Student: How does this starting nanobody sit on its target, a DUF1127 domain-containing protein from Starkeya novella?
The target: MHTPTTIPPLTPRPAPAAERATERRRVDRENATRLARTYDERLQVMAKDVEHILARQDSVTPDDLATLGWTSAEIVEMSPEALNIVRARATRHAH
The nanobody binder: EVQLVESGGGLVQPGGSLRLSCAASDYISSLDIVGWYRQAPGKGREFVAAIASSGNIDYADSVKGRFTISRDNSKNTVYLQMNSLRAEDTAVYYCAAVDWGPSFARYWGQGTQVTVSS

This is the structural model for those sequences.
Amino acid sequence: MHTPTTIPPLTPRPAPAAERATERRRVDRENATRLARTYDERLQVMAKDVEHILARQDSVTPDDLATLGWTSAEIVEMSPEALNIVRARATRHAH
Amino acid sequence: EVQLVESGGGLVQPGGSLRLSCAASDYISSLDIVGWYRQAPGKGREFVAAIASSGNIDYADSVKGRFTISRDNSKNTVYLQMNSLRAEDTAVYYCAAVDWGPSFARYWGQGTQVTVSS
Repeated sequence: MHTPTTIPPLTPRPAPAAERATERRRVDRENATRLARTYDERLQVMAKDVEHILARQDSVTPDDLATLGWTSAEIVEMSPEALNIVRARATRHAH
Repeated sequence: EVQLVESGGGLVQPGGSLRLSCAASDYISSLDIVGWYRQAPGKGREFVAAIASSGNIDYADSVKGRFTISRDNSKNTVYLQMNSLRAEDTAVYYCAAVDWGPSFARYWGQGTQVTVSS
């Protein structure tokens, strides 16, 4: 899976106003389609992103998820459950 | 367990200002994200602003340039300065926080009412 270039970073980059308006309308339509998915499907994507970060680092931070394009709203709303999914998977590997 | 208490809401005229406070029962600097949401009557809860432990800040488009989120670790408080208030800013404002510690959890305050009316 490619890291989507359409997910905005936390630090905004300048762009011409007309181009930002057009891109915002396209992103809004794509977001509506994504929101038709179940909450569980979105949680699994975030959980996978957390696992990928932990494969490279000793810890994960909200900034790591933001770098992958998760919004602060999504992080606040979803990250506790996503991290619990990752934790539960790690616990199941202990016999 | 983290407890969050919002204060600073009230009645204000259009164009006015208010500063909301979110006081935490634990070190606010140890919370991974603290943010503000709002809910108008009959509508869903809407993201307003957040500040991460790194200091990174994010705002909803509808409030950019008018609202400022900040953190004061010495007072264990996150603030939302709301300027140029409009009728559509009328809502109950909730503080939320995420703690990625051992018991990974999200906390909500009870909310504070902001009413912008002539």

Tutor: It has no reliably predicted position, so no contacts can be assigned. All structures and binding effects here are a model's plausible guesses, not measurements. Residues are numbered sequentially along each chain, without an antibody numbering scheme.

Student: How does tryptophan in place of Ser103, in the binder's CDR3, affect the favourability of binding?

Tutor: It is predicted to go down. The mutant has no settled pose either, so contacts offer no explanation.

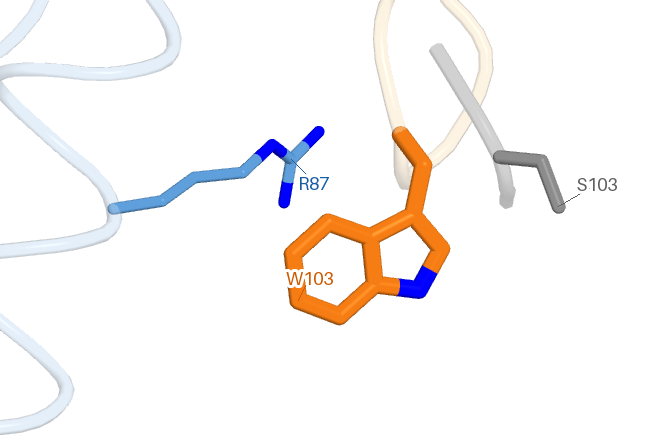
Tryptophan in place of Ser103 near target Arg87, with the old binder overlaid on the new pose, the old side chain gray, the new orange and target residues blue. The close-ups each come from a single predicted structure, whose polar contacts are dashed; the text counts only contacts that most of the models share.

Student: Say we put tyrosine in place of Val98, also in CDR3. Gain, loss or no real change?

Tutor: A predicted loss. The binder's position stays uncertain, and we keep the starting design.

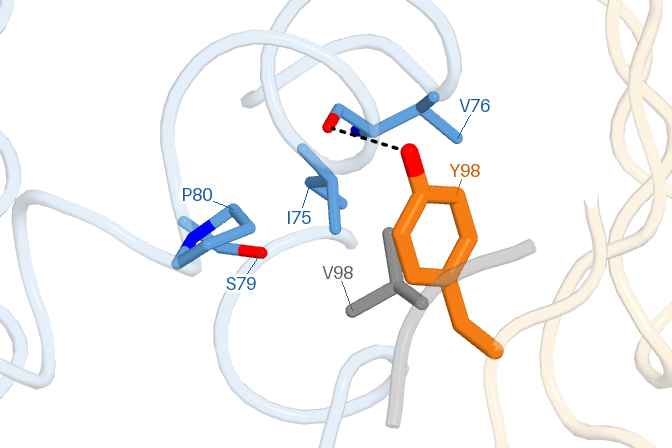
Tyrosine in place of Val98, with target Ile75, Val76, Ser79 and Pro80.

Student: How would you rate tyrosine in place of CDR3's Arg106?

Tutor: Harmful, the model suggests. Trading the charge for a ring brings no dependable pose.

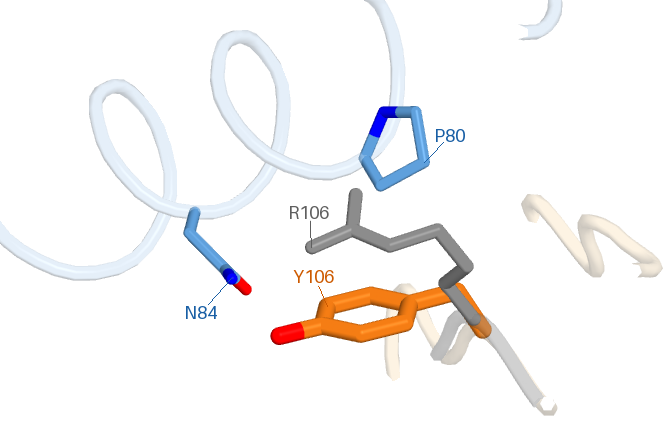
Tyrosine in place of Arg106, the old binder overlaid on the new pose, with target Pro80 and Asn84.

Student: With glutamate in place of Arg106, is binding stronger or weaker?

Tutor: Weaker, as computed. Reversing the charge also leaves the binder unplaced, so the cause is unclear.

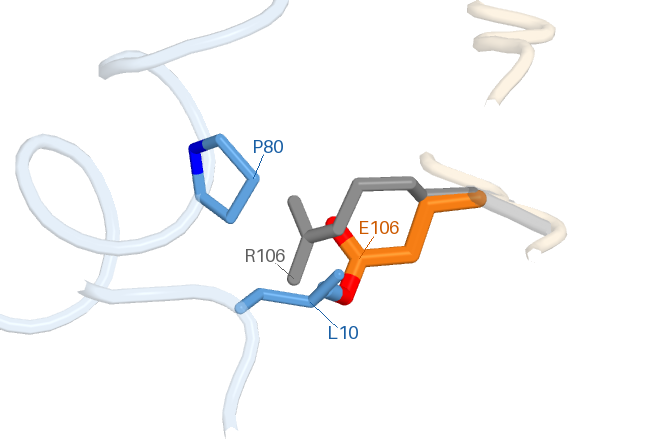
Glutamate in place of Arg106, with target Leu10 and Pro80.

Student: What happens to binding with serine in place of Phe104, another CDR3 residue without known partners?

Tutor: Predicted favourability rises sharply, and this mutant becomes the running best. A clear pose appears. Ser104 rests against the target's Pro80 and Leu83 and hydrogen-bonds to its Arg87, while the serine's backbone bonds to target Asn84. A small polar side chain probably lets the loop approach the helix where a bulky ring could not.

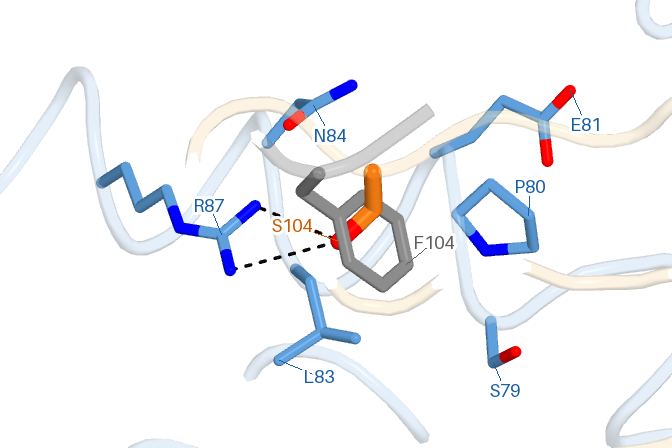
Serine in place of Phe104, with target Pro80, Leu83, Asn84 and Arg87.

Student: In that design, CDR1's Ile33 touches target Val76. Is tyrosine in place of Ile33 a gain or a loss?

Tutor: A large predicted loss. Tyr33 reaches the target's Pro62, Ser72, Ile75 and Val76, hydrogen-bonding to Ser72, and binder Arg45 gains a salt bridge with target Glu77. But among other changes, binder Tyr37 loses its hydrogen bond to Glu77, and Ser104 its bond to target Arg87. The ring may win its contacts by disturbing better ones.

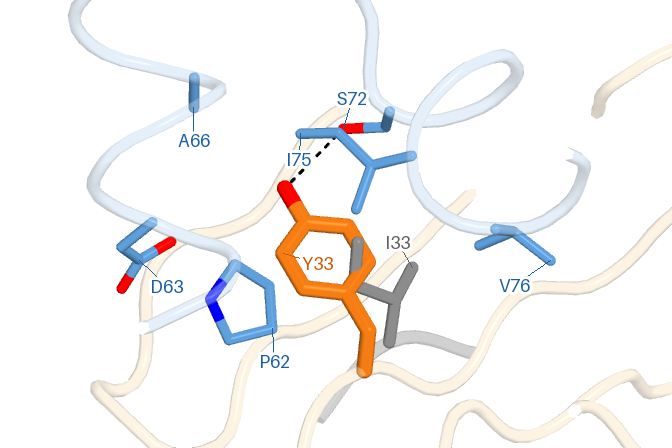
Tyrosine in place of Ile33, with target Pro62, Ser72, Ile75 and Val76.

Student: The backbone of CDR3's Gly101 hydrogen-bonds to target Arg87. Rate threonine in place of Gly101.

Tutor: Very harmful, by prediction, and the pose becomes uncertain. Glycine allows backbone angles that threonine resists, and the loop may need them.

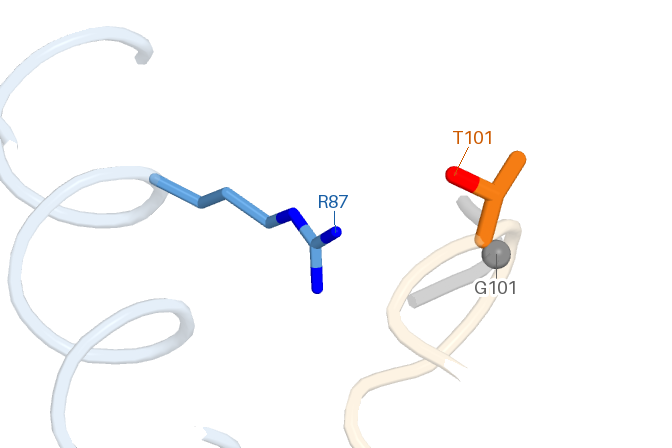
Threonine in place of Gly101, with target Arg87.

Student: Binder Arg106 now lies against the target's Val76, Glu77 and Pro80, hydrogen-bonds to the Val76 and Glu77 backbone, and forms a salt bridge with Glu81. Is tyrosine in place of Arg106 stronger or weaker here?

Tutor: Much weaker in the model, with no trustworthy pose. Tyrosine cannot form that salt bridge, and its rigid ring may fit poorly.

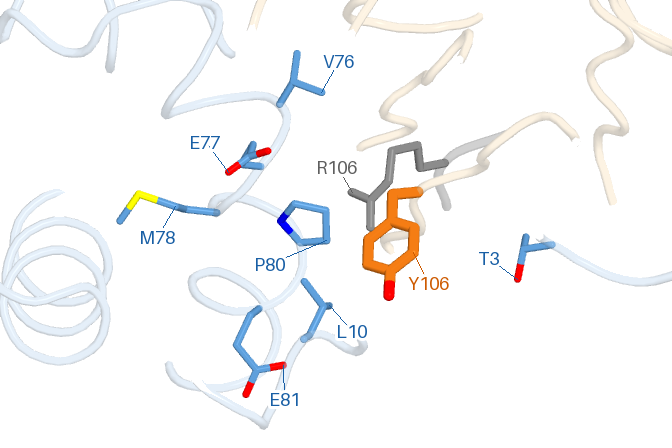
Tyrosine in place of Arg106, with target Val76, Glu77, Pro80 and Glu81.

Student: Ser104 contacts the target's Pro80, Leu83, Asn84 and Arg87, while binder Ala105 only grazes Pro80. What do phenylalanine in place of Ser104 and serine in place of Ala105 do together?

Tutor: Computed favourability drops steeply, and the pose is lost. Restoring the starting phenylalanine is a natural suspect, but this mutant cannot separate the replacements.

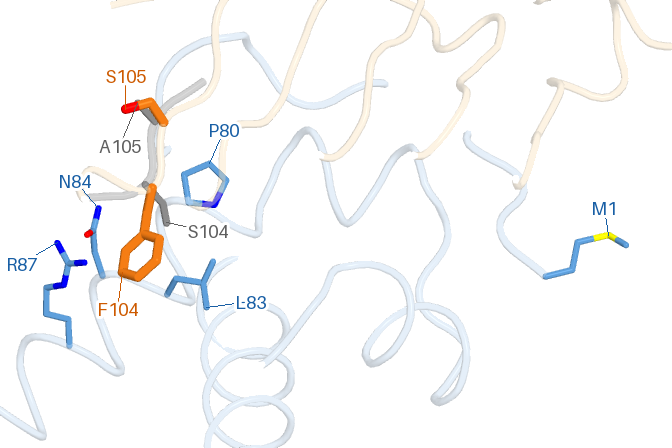
Phenylalanine in place of Ser104 and serine in place of Ala105, with target Pro80, Leu83, Asn84 and Arg87.

Student: CDR2's Ser54 hydrogen-bonds to target Asp63, and Arg106 holds the target from Val76 to Glu81. Say we combine threonine in place of Ser54 with glycine in place of Arg106. Gain or loss?

Tutor: A heavy predicted loss, leaving no reliable placement. Glycine removes a contacting side chain and threonine may crowd a hydrogen bond. Either could be responsible.

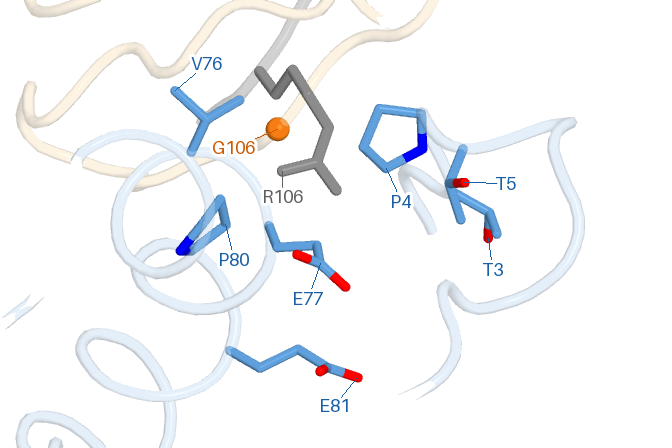
Glycine in place of Arg106, with target Val76, Glu77, Pro80 and Glu81.

Student: How do you rate valine in place of Arg106, given those same arginine contacts?

Tutor: Harmful, most likely, going by the model. Val106 touches only target Pro80, and binder Ser104 comes off target Leu83. Valine seems too short to make up for arginine's lost bonds.

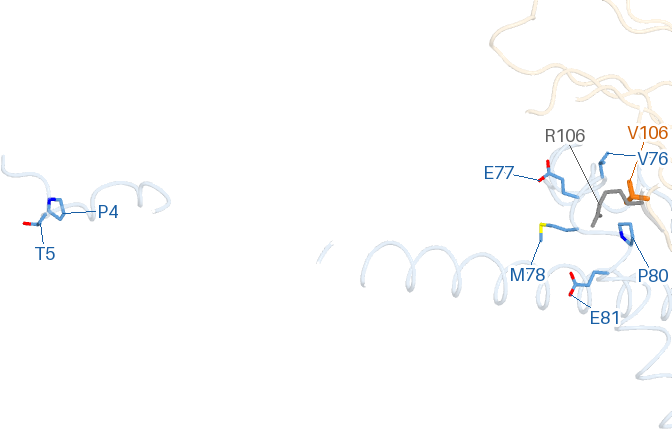
Valine in place of Arg106, with target Val76, Glu77, Pro80 and Glu81.

Student: Is binding stronger or weaker with histidine in place of Ser54, the partner of target Asp63?

Tutor: Weaker, by prediction. His54 merely brushes the target's Thr61 and Asp63, and binder Arg106 loses its salt bridge to target Glu81. The ring apparently cannot reproduce the small hydroxyl's hydrogen bond.

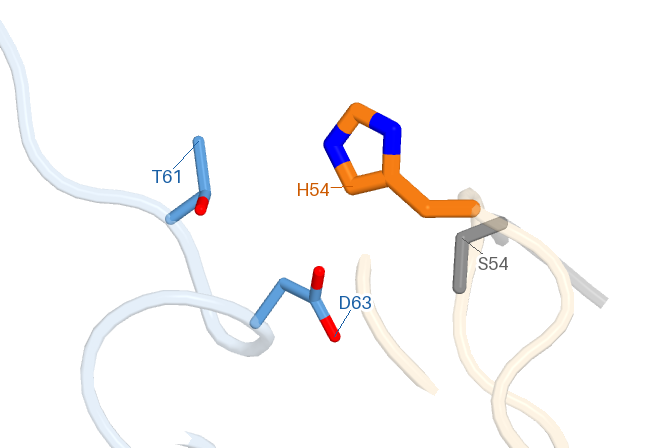
Histidine in place of Ser54, with target Thr61 and Asp63.

Student: CDR1's Asp32 touches target Pro62, and CDR2's Ala52 has no consistent partner. How is binding affected by glutamine in place of Asp32 plus phenylalanine in place of Ala52?

Tutor: Predicted favourability goes up, making this the running best. Gln32 still touches Pro62, and Phe52 spreads over the target's Pro62, Asp63, Ser72 and Ile75. Meanwhile binder Tyr37 lets go of target Glu77, and binder Asp58 loses its bond to the Ser72 backbone. The ring may cover unused surface, and glutamine removes a negative charge near Asp63, but neither can be credited alone.

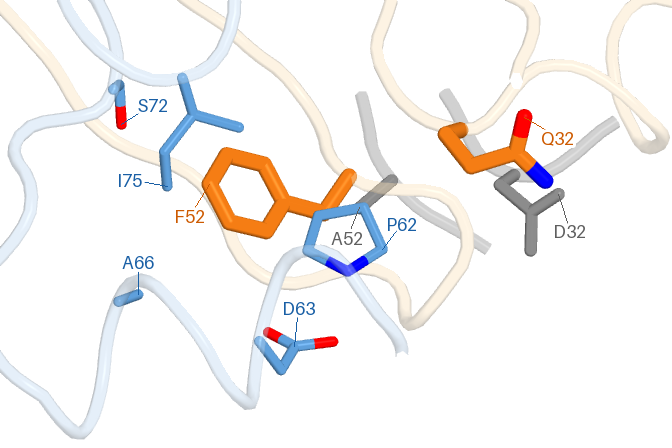
Phenylalanine in place of Ala52 and glutamine in place of Asp32, with target Pro62, Asp63, Ser72 and Ile75.

Student: Here Arg106 still touches the target's Val76 and Glu77 and bonds to their backbone, but lacks the salt bridge. Would isoleucine in place of Arg106 be a gain or a loss?

Tutor: A predicted gain, and we carry it forward. Ile106 nestles against Val76, and binder Tyr37 regains its packing and hydrogen bond with Glu77. Isoleucine may supply a nonpolar contact while freeing Glu77 for Tyr37. Valine is shorter and displaced an arginine that still had its salt bridge, which could explain the contrast.

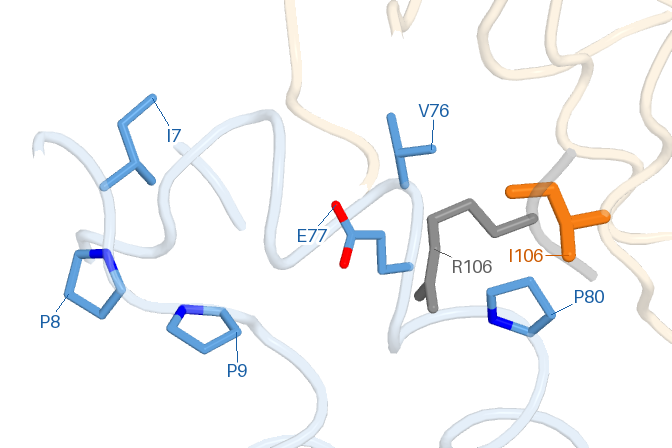
Isoleucine in place of Arg106, with target Val76, Glu77 and Pro80.

Student: Rate proline in place of Ala105, which hardly reaches target Pro80.

Tutor: Very harmful, as modelled, with no dependable pose left. Proline restricts the backbone and may distort the loop beside Ser104.

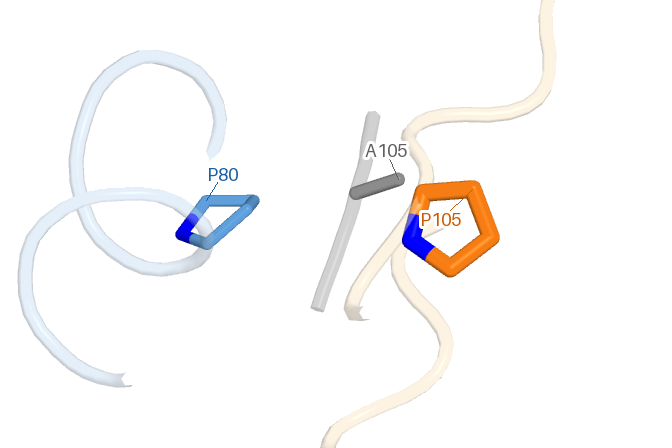
Proline in place of Ala105, with target Pro80.

Student: Ser104 touches target Pro80 and keeps its bonds to Asn84 and Arg87. Is valine in place of Ser104 stronger or weaker?

Tutor: Far weaker, the model says. The binder shifts, and its Tyr37 gains a bond to the backbone of target Ala73. Val104 presses on the target's Pro80, Leu83 and Arg87, but serine's hydrogen bonds are gone. As with phenylalanine, nonpolar bulk seems a poor substitute.

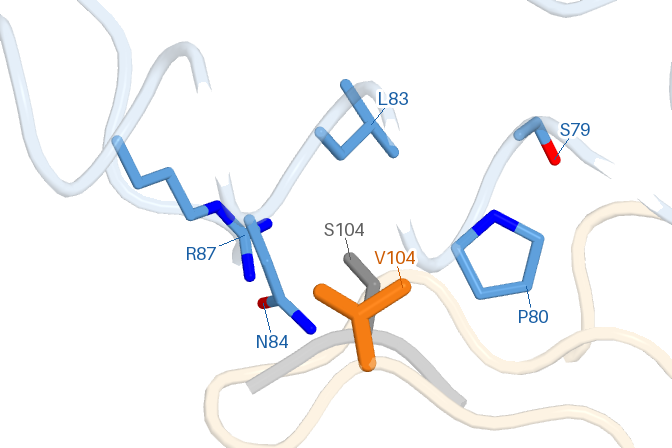
Valine in place of Ser104, with target Pro80, Leu83, Asn84 and Arg87.

Student: Ser54 still bonds to target Asp63. What does asparagine in place of Ser54 do to binding?

Tutor: Predicted favourability goes down. The pose moves, Asn54 only skims Asp63, and binder Phe52 loses contact with that aspartate. Asparagine, like histidine, can donate hydrogen bonds, so size and geometry probably matter here.

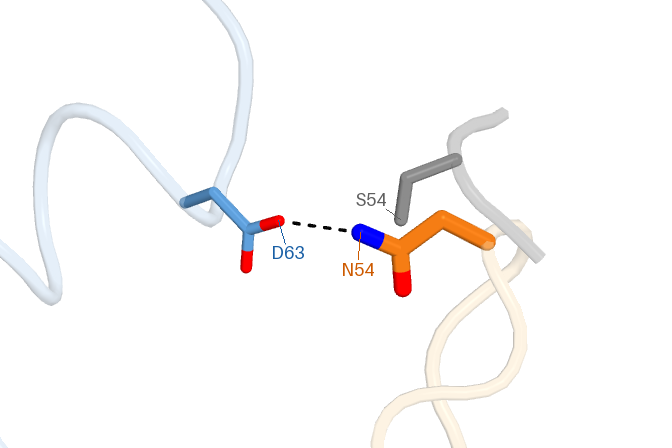
Asparagine in place of Ser54, with target Asp63.

Student: CDR2's Asp58 touches and hydrogen-bonds to target Ser72. Say we put tyrosine in place of Asp58. Gain or loss?

Tutor: A large computed loss, and the binder's position becomes uncertain. The long ring probably cannot fit where the short carboxylate meets the serine.

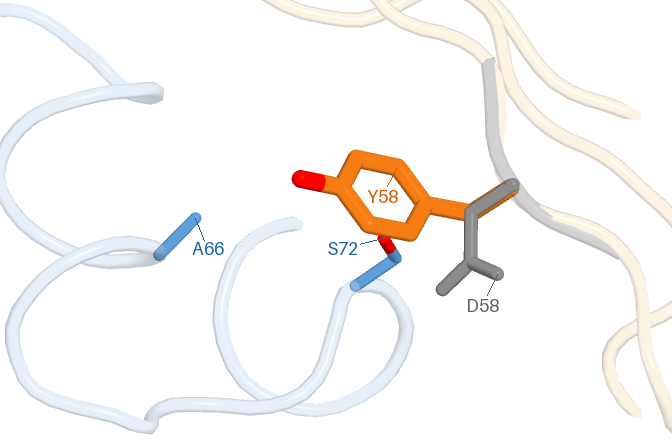
Tyrosine in place of Asp58, the mutant overlaid on the earlier pose, with target Ala66 and Ser72.

Student: How would you rate tyrosine in place of Ile106, which rests on target Val76?

Tutor: Very harmful, by prediction. The binder moves, and Tyr106 meets target Pro80 instead. Tyrosine fares badly here in every background tried, suggesting its shape is unsuitable.

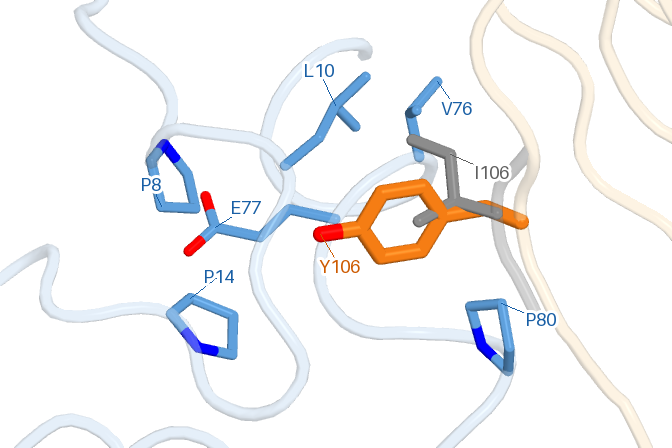
Tyrosine in place of Ile106, the old binder overlaid on the new pose, with target Val76, Glu77 and Pro80.

Student: Which design is best overall?

Tutor: The one carrying Gln32, Phe52, Ser104 and Ile106. It has a confidently modelled interface and is predicted to bind far better than the start.
Its sequence: EVQLVESGGGLVQPGGSLRLSCAASDYISSLQIVGWYRQAPGKGREFVAAIFSSGNIDYADSVKGRFTISRDNSKNTVYLQMNSLRAEDTAVYYCAAVDWGPSSAIYWGQGTQVTVSS

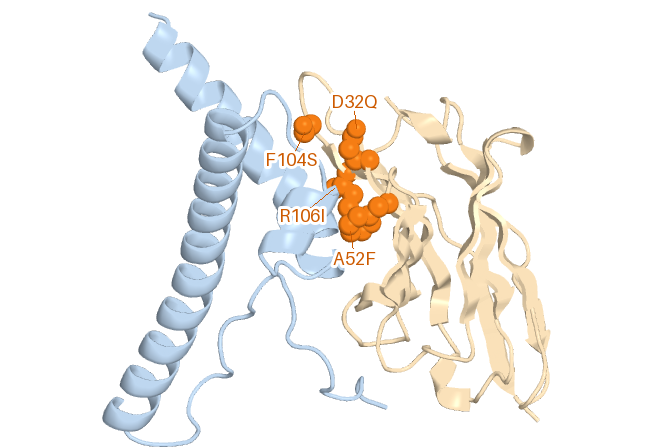
The whole final complex, target pale blue and binder pale orange, with side chains that differ from the start as orange spheres.

Student: What does this target want from a binder?

Tutor: The predictions favor nonpolar cover for its largely helical face. Binder Ile33, Val98 and Ile106 meet target Val76, Phe52 covers target Pro62 and Ile75, and framework Phe47 lies on target Ser72 and Ala73. Binder Trp100, never varied, spans the target's Val60 to Pro62, Leu65, Ser79 and Leu83.

They also favor well-placed hydrogen bonds: binder Ser54 and Asn56 to target Asp63, Asp58 to target Ser72, and Tyr37 to target Glu77. Target Arg87 engages the binder's Trp100 and Gly101 backbone and Ser104, whose own backbone reaches target Asn84.

So they favor keeping small hydroxyls at binder positions 54 and 104, glycine at 101 and isoleucine at 106. They disfavor tyrosine at 33, 58 or 106, proline at 105, and extra packing that costs established hydrogen bonds.